The target is a DUF7662 domain-containing protein from Alphaproteobacteria.

Target sequence: MSREALMRDAARRGKYAPLYRHLDQMRGDEWATTFRELEQILGFRLPNSARLYRPWWANDVKSGHSQSMAWSMAGWKTGNVDLDAETLEFRRDKR

Starting minibinder: MKKVTNKEFDKALKKFIRIQGKISVEEFAERFAKYNPEAAEAYYEVMKEAQSLFGKLEPLSQFFYAEANLSEDFFQLLLRFLLSQ

Structure prediction before any mutation:
């Protein structure tokens, strides 16, 4: 099994799988959302690091971030993360 | 278990980065096991999984991975161990 297939399987089975499923079924190329809405989709609170550290939202899948795996393997990237407002955008990766 | 404060959380993260810059995951887990053997075992298994999937991770990424993959109780024990260092 390729490394990419392993990473996709990990995203589907991991803690952030509900986010993976939500993004995978979405239509359109952009989704503006809030941390609260993400928590409703996930069924649990975001970890402290998500609210404290912008790097938590980084899109680099090679960094081993479970959350990044979920949105990246679904074909999406984060952007315009605002830790004070607790808002962000997802944009579809056009590859 | 009582959650650490945001100030303590940041302090623990800084200690984690410093320590993991100097010692291996295996050596860290051995030290953590002296503090709490069950939490250390869980931590080590989580970090081995991360290594299998991603290879060597930077300390910040190791911390985020542990936060995502340990139980809340075991992660709080990790934070308290770090604060004791």
């Amino acid at each position: 099994m390729s490394r990419e297939a392993l990473m996709r399987d990990a995203a589907r089975r991991g803690k952030y799988a509900p986010l993976y499923r939500h993004l995978d079924q979405m239509r359109g190329d952009e989704w503006a959302t809030t941390f609260r809405e993400l928590e409703q989709i996930l069924g649990f609170r975001l970890p402290n690091s998500a609210r404290l550290y912008r790097p938590w939202w980084a899109n680099d899948v090679k960094s081993g971030h479970s959350q990044s795996m979920a949105w990246s393997m679904a074909g999406w990237k984060t952007g315009n993360v605002d830790l004070d407002a607790e808002t962000l955008e997802f944009r579809r990766d056009k590859r | 278990m009582k959650k650490v404060t945001n100030k303590e959380f940041d302090k623990a993260l800084k200690k984690f980065i410093r320590i993991q810059g100097k010692i291996s995951v295996e050596e860290f887990a051995e030290r953590f096991a002296k503090y709490n053997p069950e939490a250390a075992e869980a931590y080590y298994e989580v970090m081995k999984e991360a290594q299998s999937l991603f290879g060597k991770l930077e300390p910040l990424s190791q911390f985020f991975y542990a936060e995502a993959n340990l139980s809340e109780d075991f992660f709080q024990l990790l934070l308290r161990f770090l604060l004791s260092q």

All structures and outcomes here are computed predictions, untested by experiment.

Problem: Suppose someone swaps in E67M on the binder's helix 4. Is that a predicted upgrade for binding?

Solution: No, a large predicted downgrade. E67 lies against target P47 and hydrogen-bonds to the backbone of target N48 and S49, as well as the S49 side chain. With methionine, no reliable complex is predicted, probably because it cannot replace the carboxylate's hydrogen bonds. The starting design remains the parent sequence.

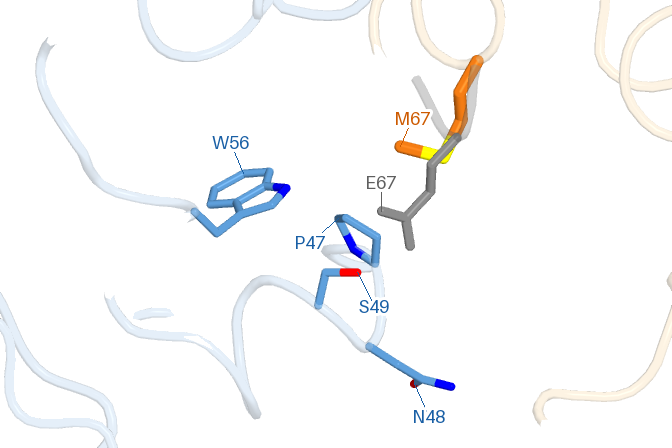
E67M beside target P47, N48, S49 and W56, with the old side chain gray, the new one orange and target residues blue. The close-ups each come from a single predicted structure, whose polar contacts are dashed; some don't hold up in repeat predictions, and the text doesn't count them.

Problem: Is L13F, in helix 1, predicted to be a gain-of-affinity substitution?

Solution: Yes, predicted affinity improves. Both side chains rest on target Y53, though a ring may suit that aromatic surface better here. Elsewhere, binder S61 gains contact with target S63, and binder F64 with target P55, so the benefit could be indirect. L13F joins the parent sequence.

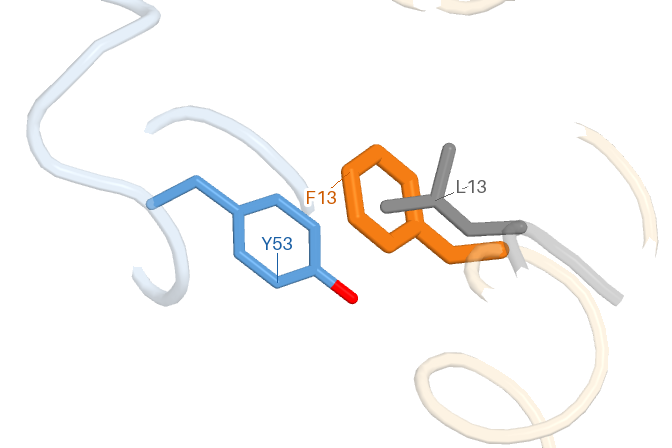
L13F beside target Y53.

Problem: Could F54H, in helix 3, weaken the modelled interaction with the target?

Solution: Unlikely; it is predicted to stay similar. Histidine sits against target G64 and M69 just as phenylalanine does, suggesting that a more polar ring can serve. The parent sequence keeps F54.

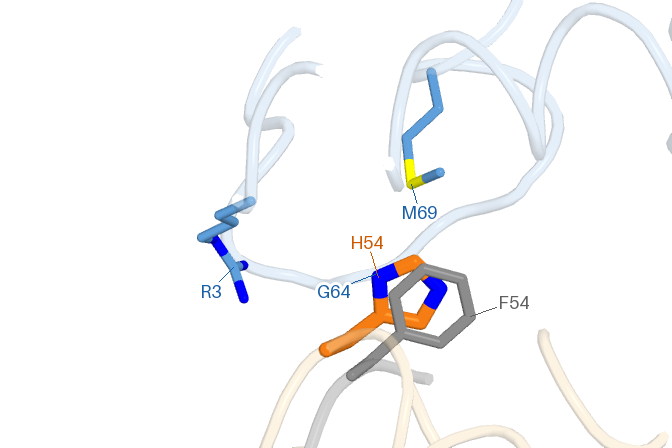
F54H beside target R3, G64 and M69.

Problem: Suppose F9G, L57Y and A68Q are all present. Does the design become a poorer predicted binder?

Solution: Yes, it is predicted to be far poorer. In the parent sequence, F9 in helix 1 covers target N48, L52 and Y53. Loop residue L57 grazes target S63 and G64, and A68 in helix 4 grazes target K15 and Y16. The variant has no dependable placement. Glycine removes the ring and may loosen the helix, but this step cannot single out a cause. All three are dropped.

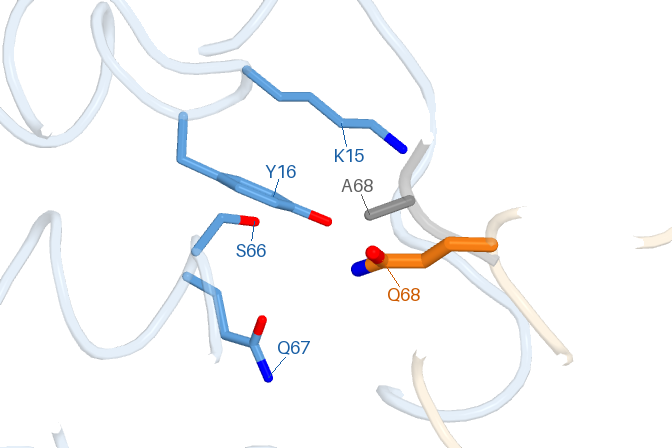
A68Q beside target K15, Y16, S66 and Q67.

Problem: Estimate whether L60E, in helix 4, improves, impairs or maintains predicted binding.

Solution: It likely maintains predicted binding. L60 only brushes target P55, whereas glutamate makes fuller contact. Proline offers no partner for the charge, which may be why little changes. L60 stays.

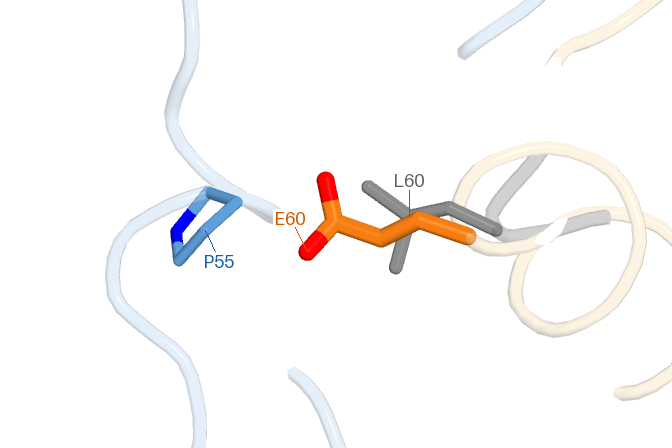
L60E beside target P55.

Problem: Suppose someone swaps in F64T on helix 4. Is that an upgrade for modelled binding?

Solution: No, a steep predicted downgrade. Binder F64 nestles among target S49, Y53, P55, W56 and H65. With threonine, the binder finds no convincing position, presumably because a small polar side chain leaves this aromatic-rich site unfilled. F64 stays.

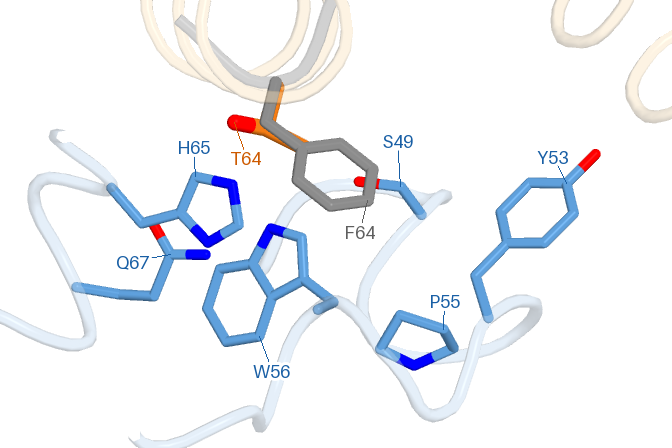
F64T beside target S49, Y53, P55, W56, H65 and Q67.

Problem: Is F64L, at the same position, a gain-of-affinity substitution in the predictions?

Solution: No, it sharply reduces predicted affinity. Leucine is hydrophobic, yet it too yields no reliable complex. The two steps together suggest that target Y53, W56 and H65 need the size and flat face of a ring. F64 is again retained.

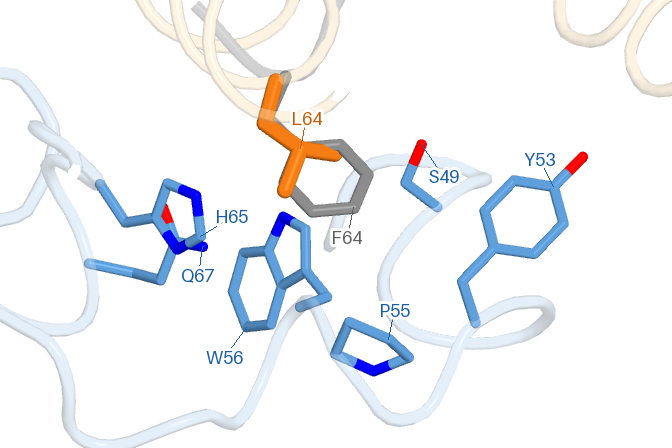
F64L beside target S49, Y53, P55, W56, H65 and Q67.

Problem: Could A68D, in helix 4, weaken the predicted interaction?

Solution: Unlikely; it is predicted to strengthen it greatly. Alanine scarcely reaches target K15 and Y16. Aspartate lies against both, forms a salt bridge and a backbone hydrogen bond with K15, and hydrogen-bonds to Y16. A negative charge appears well matched to this loop's lysine and tyrosine. A68D enters the parent sequence.

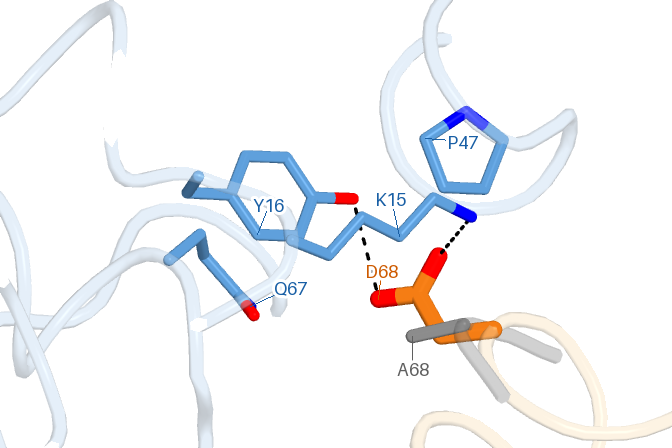
A68D beside target K15, Y16, P47 and Q67.

Problem: Suppose L53K is present in helix 3. Is the design expected to become a poorer binder?

Solution: No, it is predicted to be about as good as before. Binder L53 has no consistent contact with the target, and lysine only skims target L6, apparently too little to matter. The parent sequence is unchanged.

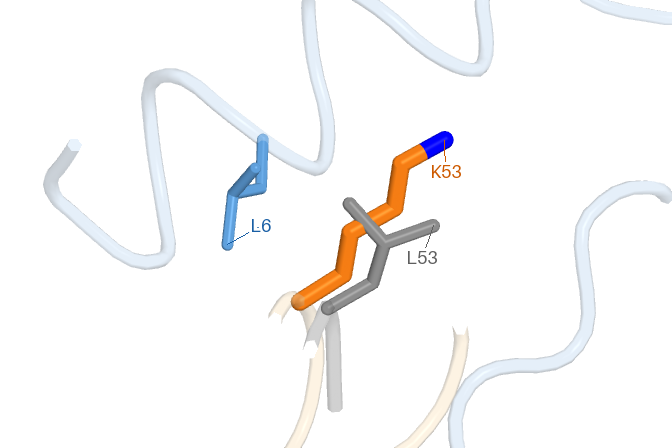
L53K beside target L6.

Problem: Estimate whether F9H, A50K and L53K together improve, impair or maintain computed binding.

Solution: They likely improve computed binding. H9 keeps phenylalanine's contacts with target N48, L52 and Y53 and adds hydrogen bonds to N48 and S49. In helix 3, K50 reaches target G64 and hydrogen-bonds to its backbone, where alanine makes no lasting contact. K53 again skims target L6.

Binder F54 loses target G64 but gains L6 and a backbone hydrogen bond with R3, while binder N6 gains contact with target L52. Since L53K alone changes little, the new hydrogen bonds from H9 and K50 are plausible causes, though neither substitution is tested alone. All three join the parent sequence.

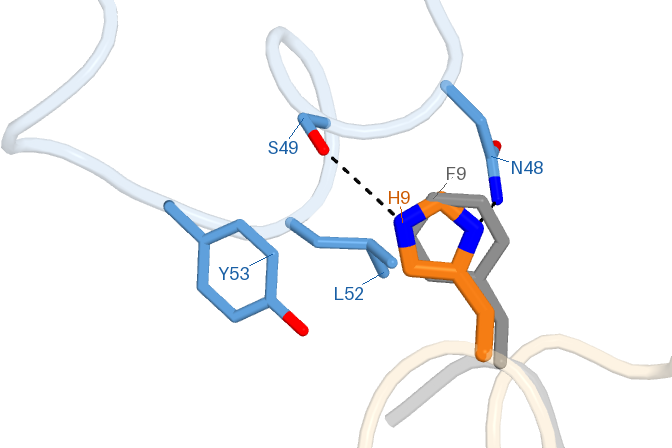
F9H beside target N48, S49, L52 and Y53.

Problem: Suppose someone swaps in H9D, F63M and E67D. Is that an upgrade for predicted binding?

Solution: No, a major predicted downgrade. H9 and E67 both hydrogen-bond to target N48 and S49, while binder F63 in helix 4 lightly touches S49. The variant gives no trustworthy complex. Aspartate lacks histidine's ring and glutamate's reach, so either could be responsible, and F63M cannot be cleared. None is kept.

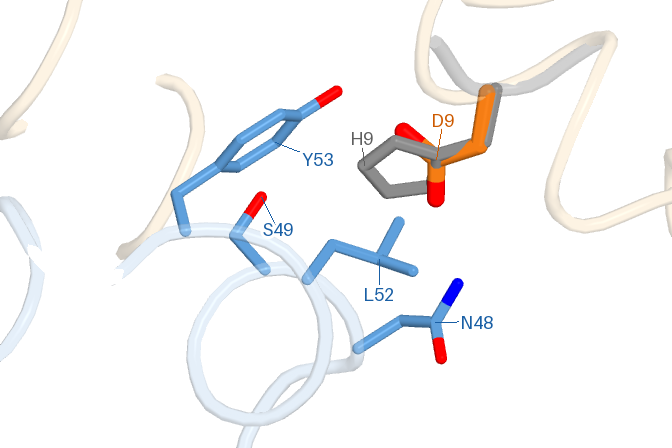
H9D beside target N48, S49, L52 and Y53, with the variant laid onto the earlier design's pose.

Problem: Is L57F, in the loop between helices 3 and 4, expected to be a gain-of-affinity substitution?

Solution: No, it greatly reduces predicted affinity. L57 merely grazes target S63, yet with phenylalanine no reliable arrangement emerges. That slight contact does not explain the result; leucine's shape may help organize the binder's loop. L57 stays.

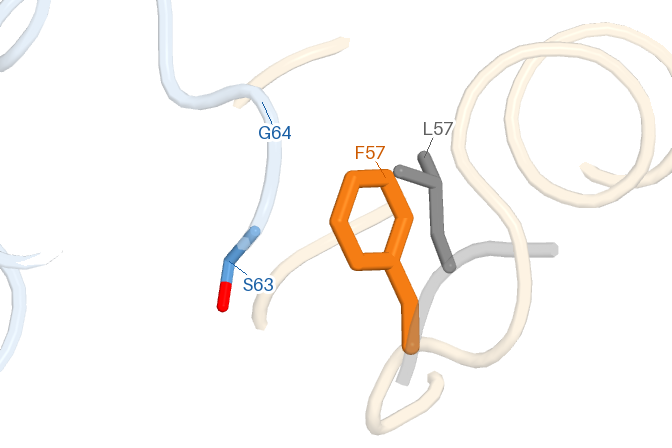
L57F beside target S63 and G64.

Problem: Could K53R, L57V and F63P together weaken the modelled interaction?

Solution: Yes, they are predicted to weaken it severely. The original residues only brush target L6, S63 and S49, respectively, but the variant has no dependable placement. Proline may distort helix 4, and valine alters the sensitive loop position, so the cause is unresolved. All three are discarded.

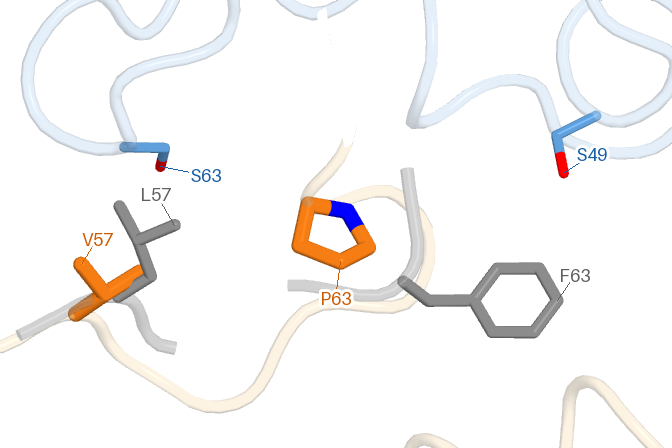
F63P and L57V beside target S49 and S63, with the variant laid onto the earlier design's pose.

Problem: Suppose F13L restores the original leucine in helix 1. Does the design become a poorer predicted binder?

Solution: No, its predicted binding is about as good as before. Leucine still rests on target Y53, although binder F54 loses its backbone hydrogen bond with target R3. Phenylalanine's earlier advantage seems to depend on the surrounding sequence. The parent sequence keeps F13.

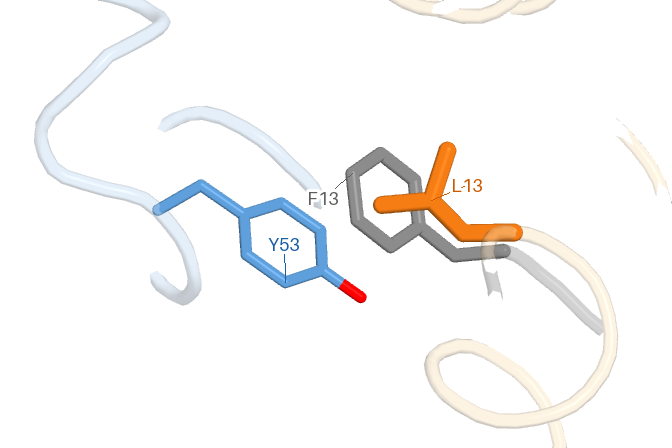
F13L beside target Y53.

Problem: Estimate whether K53R alone improves, impairs or maintains predicted binding.

Solution: It likely maintains predicted binding. Arginine, like lysine, only skims target L6. This points to L57V, F63P or both as the trouble in the earlier combination. K53 stays.

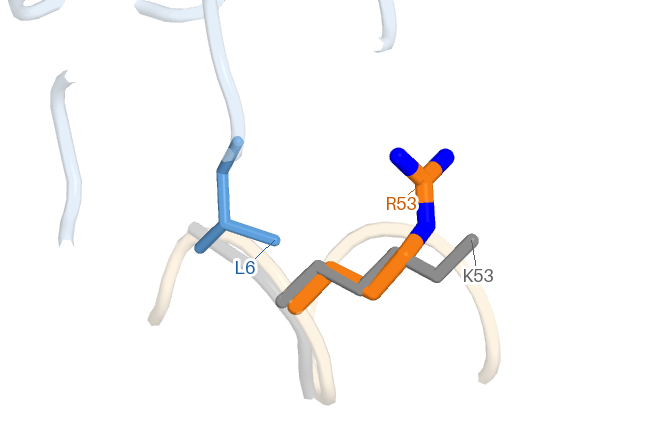
K53R beside target L6.

Problem: Suppose someone swaps in E67Q on helix 4. Is that a predicted upgrade for binding?

Solution: No, a large predicted downgrade. Glutamine keeps contact with target P47 and a hydrogen bond to S49, but loses the packing on S49 and the bonds to the N48 and S49 backbone. Binder N6 and H9 also lose their hydrogen bonds to N48. Glutamate's two charged oxygens probably accept bonds from this backbone in a way that a neutral amide cannot. E67 stays.

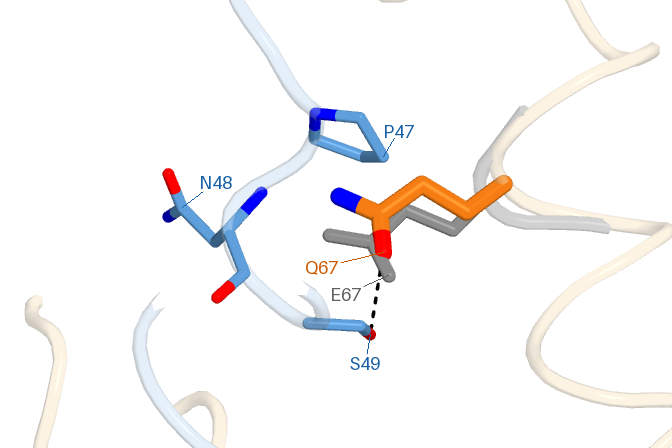
E67Q beside target P47, N48 and S49.

The best design overall carries F9H, L13F, A50K, L53K and A68D. It is predicted to bind far better than the start, with a confidently modelled interface.

Final sequence: MKKVTNKEHDKAFKKFIRIQGKISVEEFAERFAKYNPEAAEAYYEVMKEKQSKFGKLEPLSQFFYAEDNLSEDFFQLLLRFLLSQ

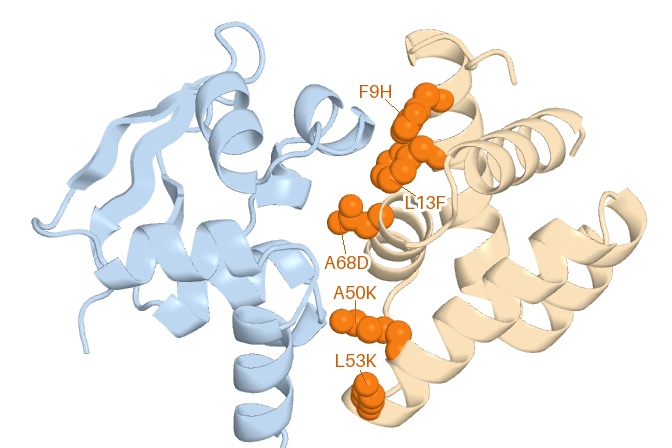
The whole final complex, with the target pale blue, the binder pale orange and side chains that differ from the start as orange spheres.

The predictions favor a binder with an aromatic ring at position 64, among target Y53, P55, W56 and H65, and glutamate at 67, against the N48 and S49 backbone. They also favor aspartate at 68, paired with target K15 and Y16. Histidine at 9 and lysine at 50 add hydrogen bonds and are favored as part of a combination.

Binder N6, D10 and S61 supply further hydrogen bonds to target N48, Y53 and H65, respectively, though replacements are untested. Position 13 accepts leucine or phenylalanine in the final design, and positions 53, 54 and 60 tolerate the substitutions tried. The predictions argue against smaller, nonaromatic side chains at 64, neutral ones at 67, and replacing L57, however slight its contact with the target.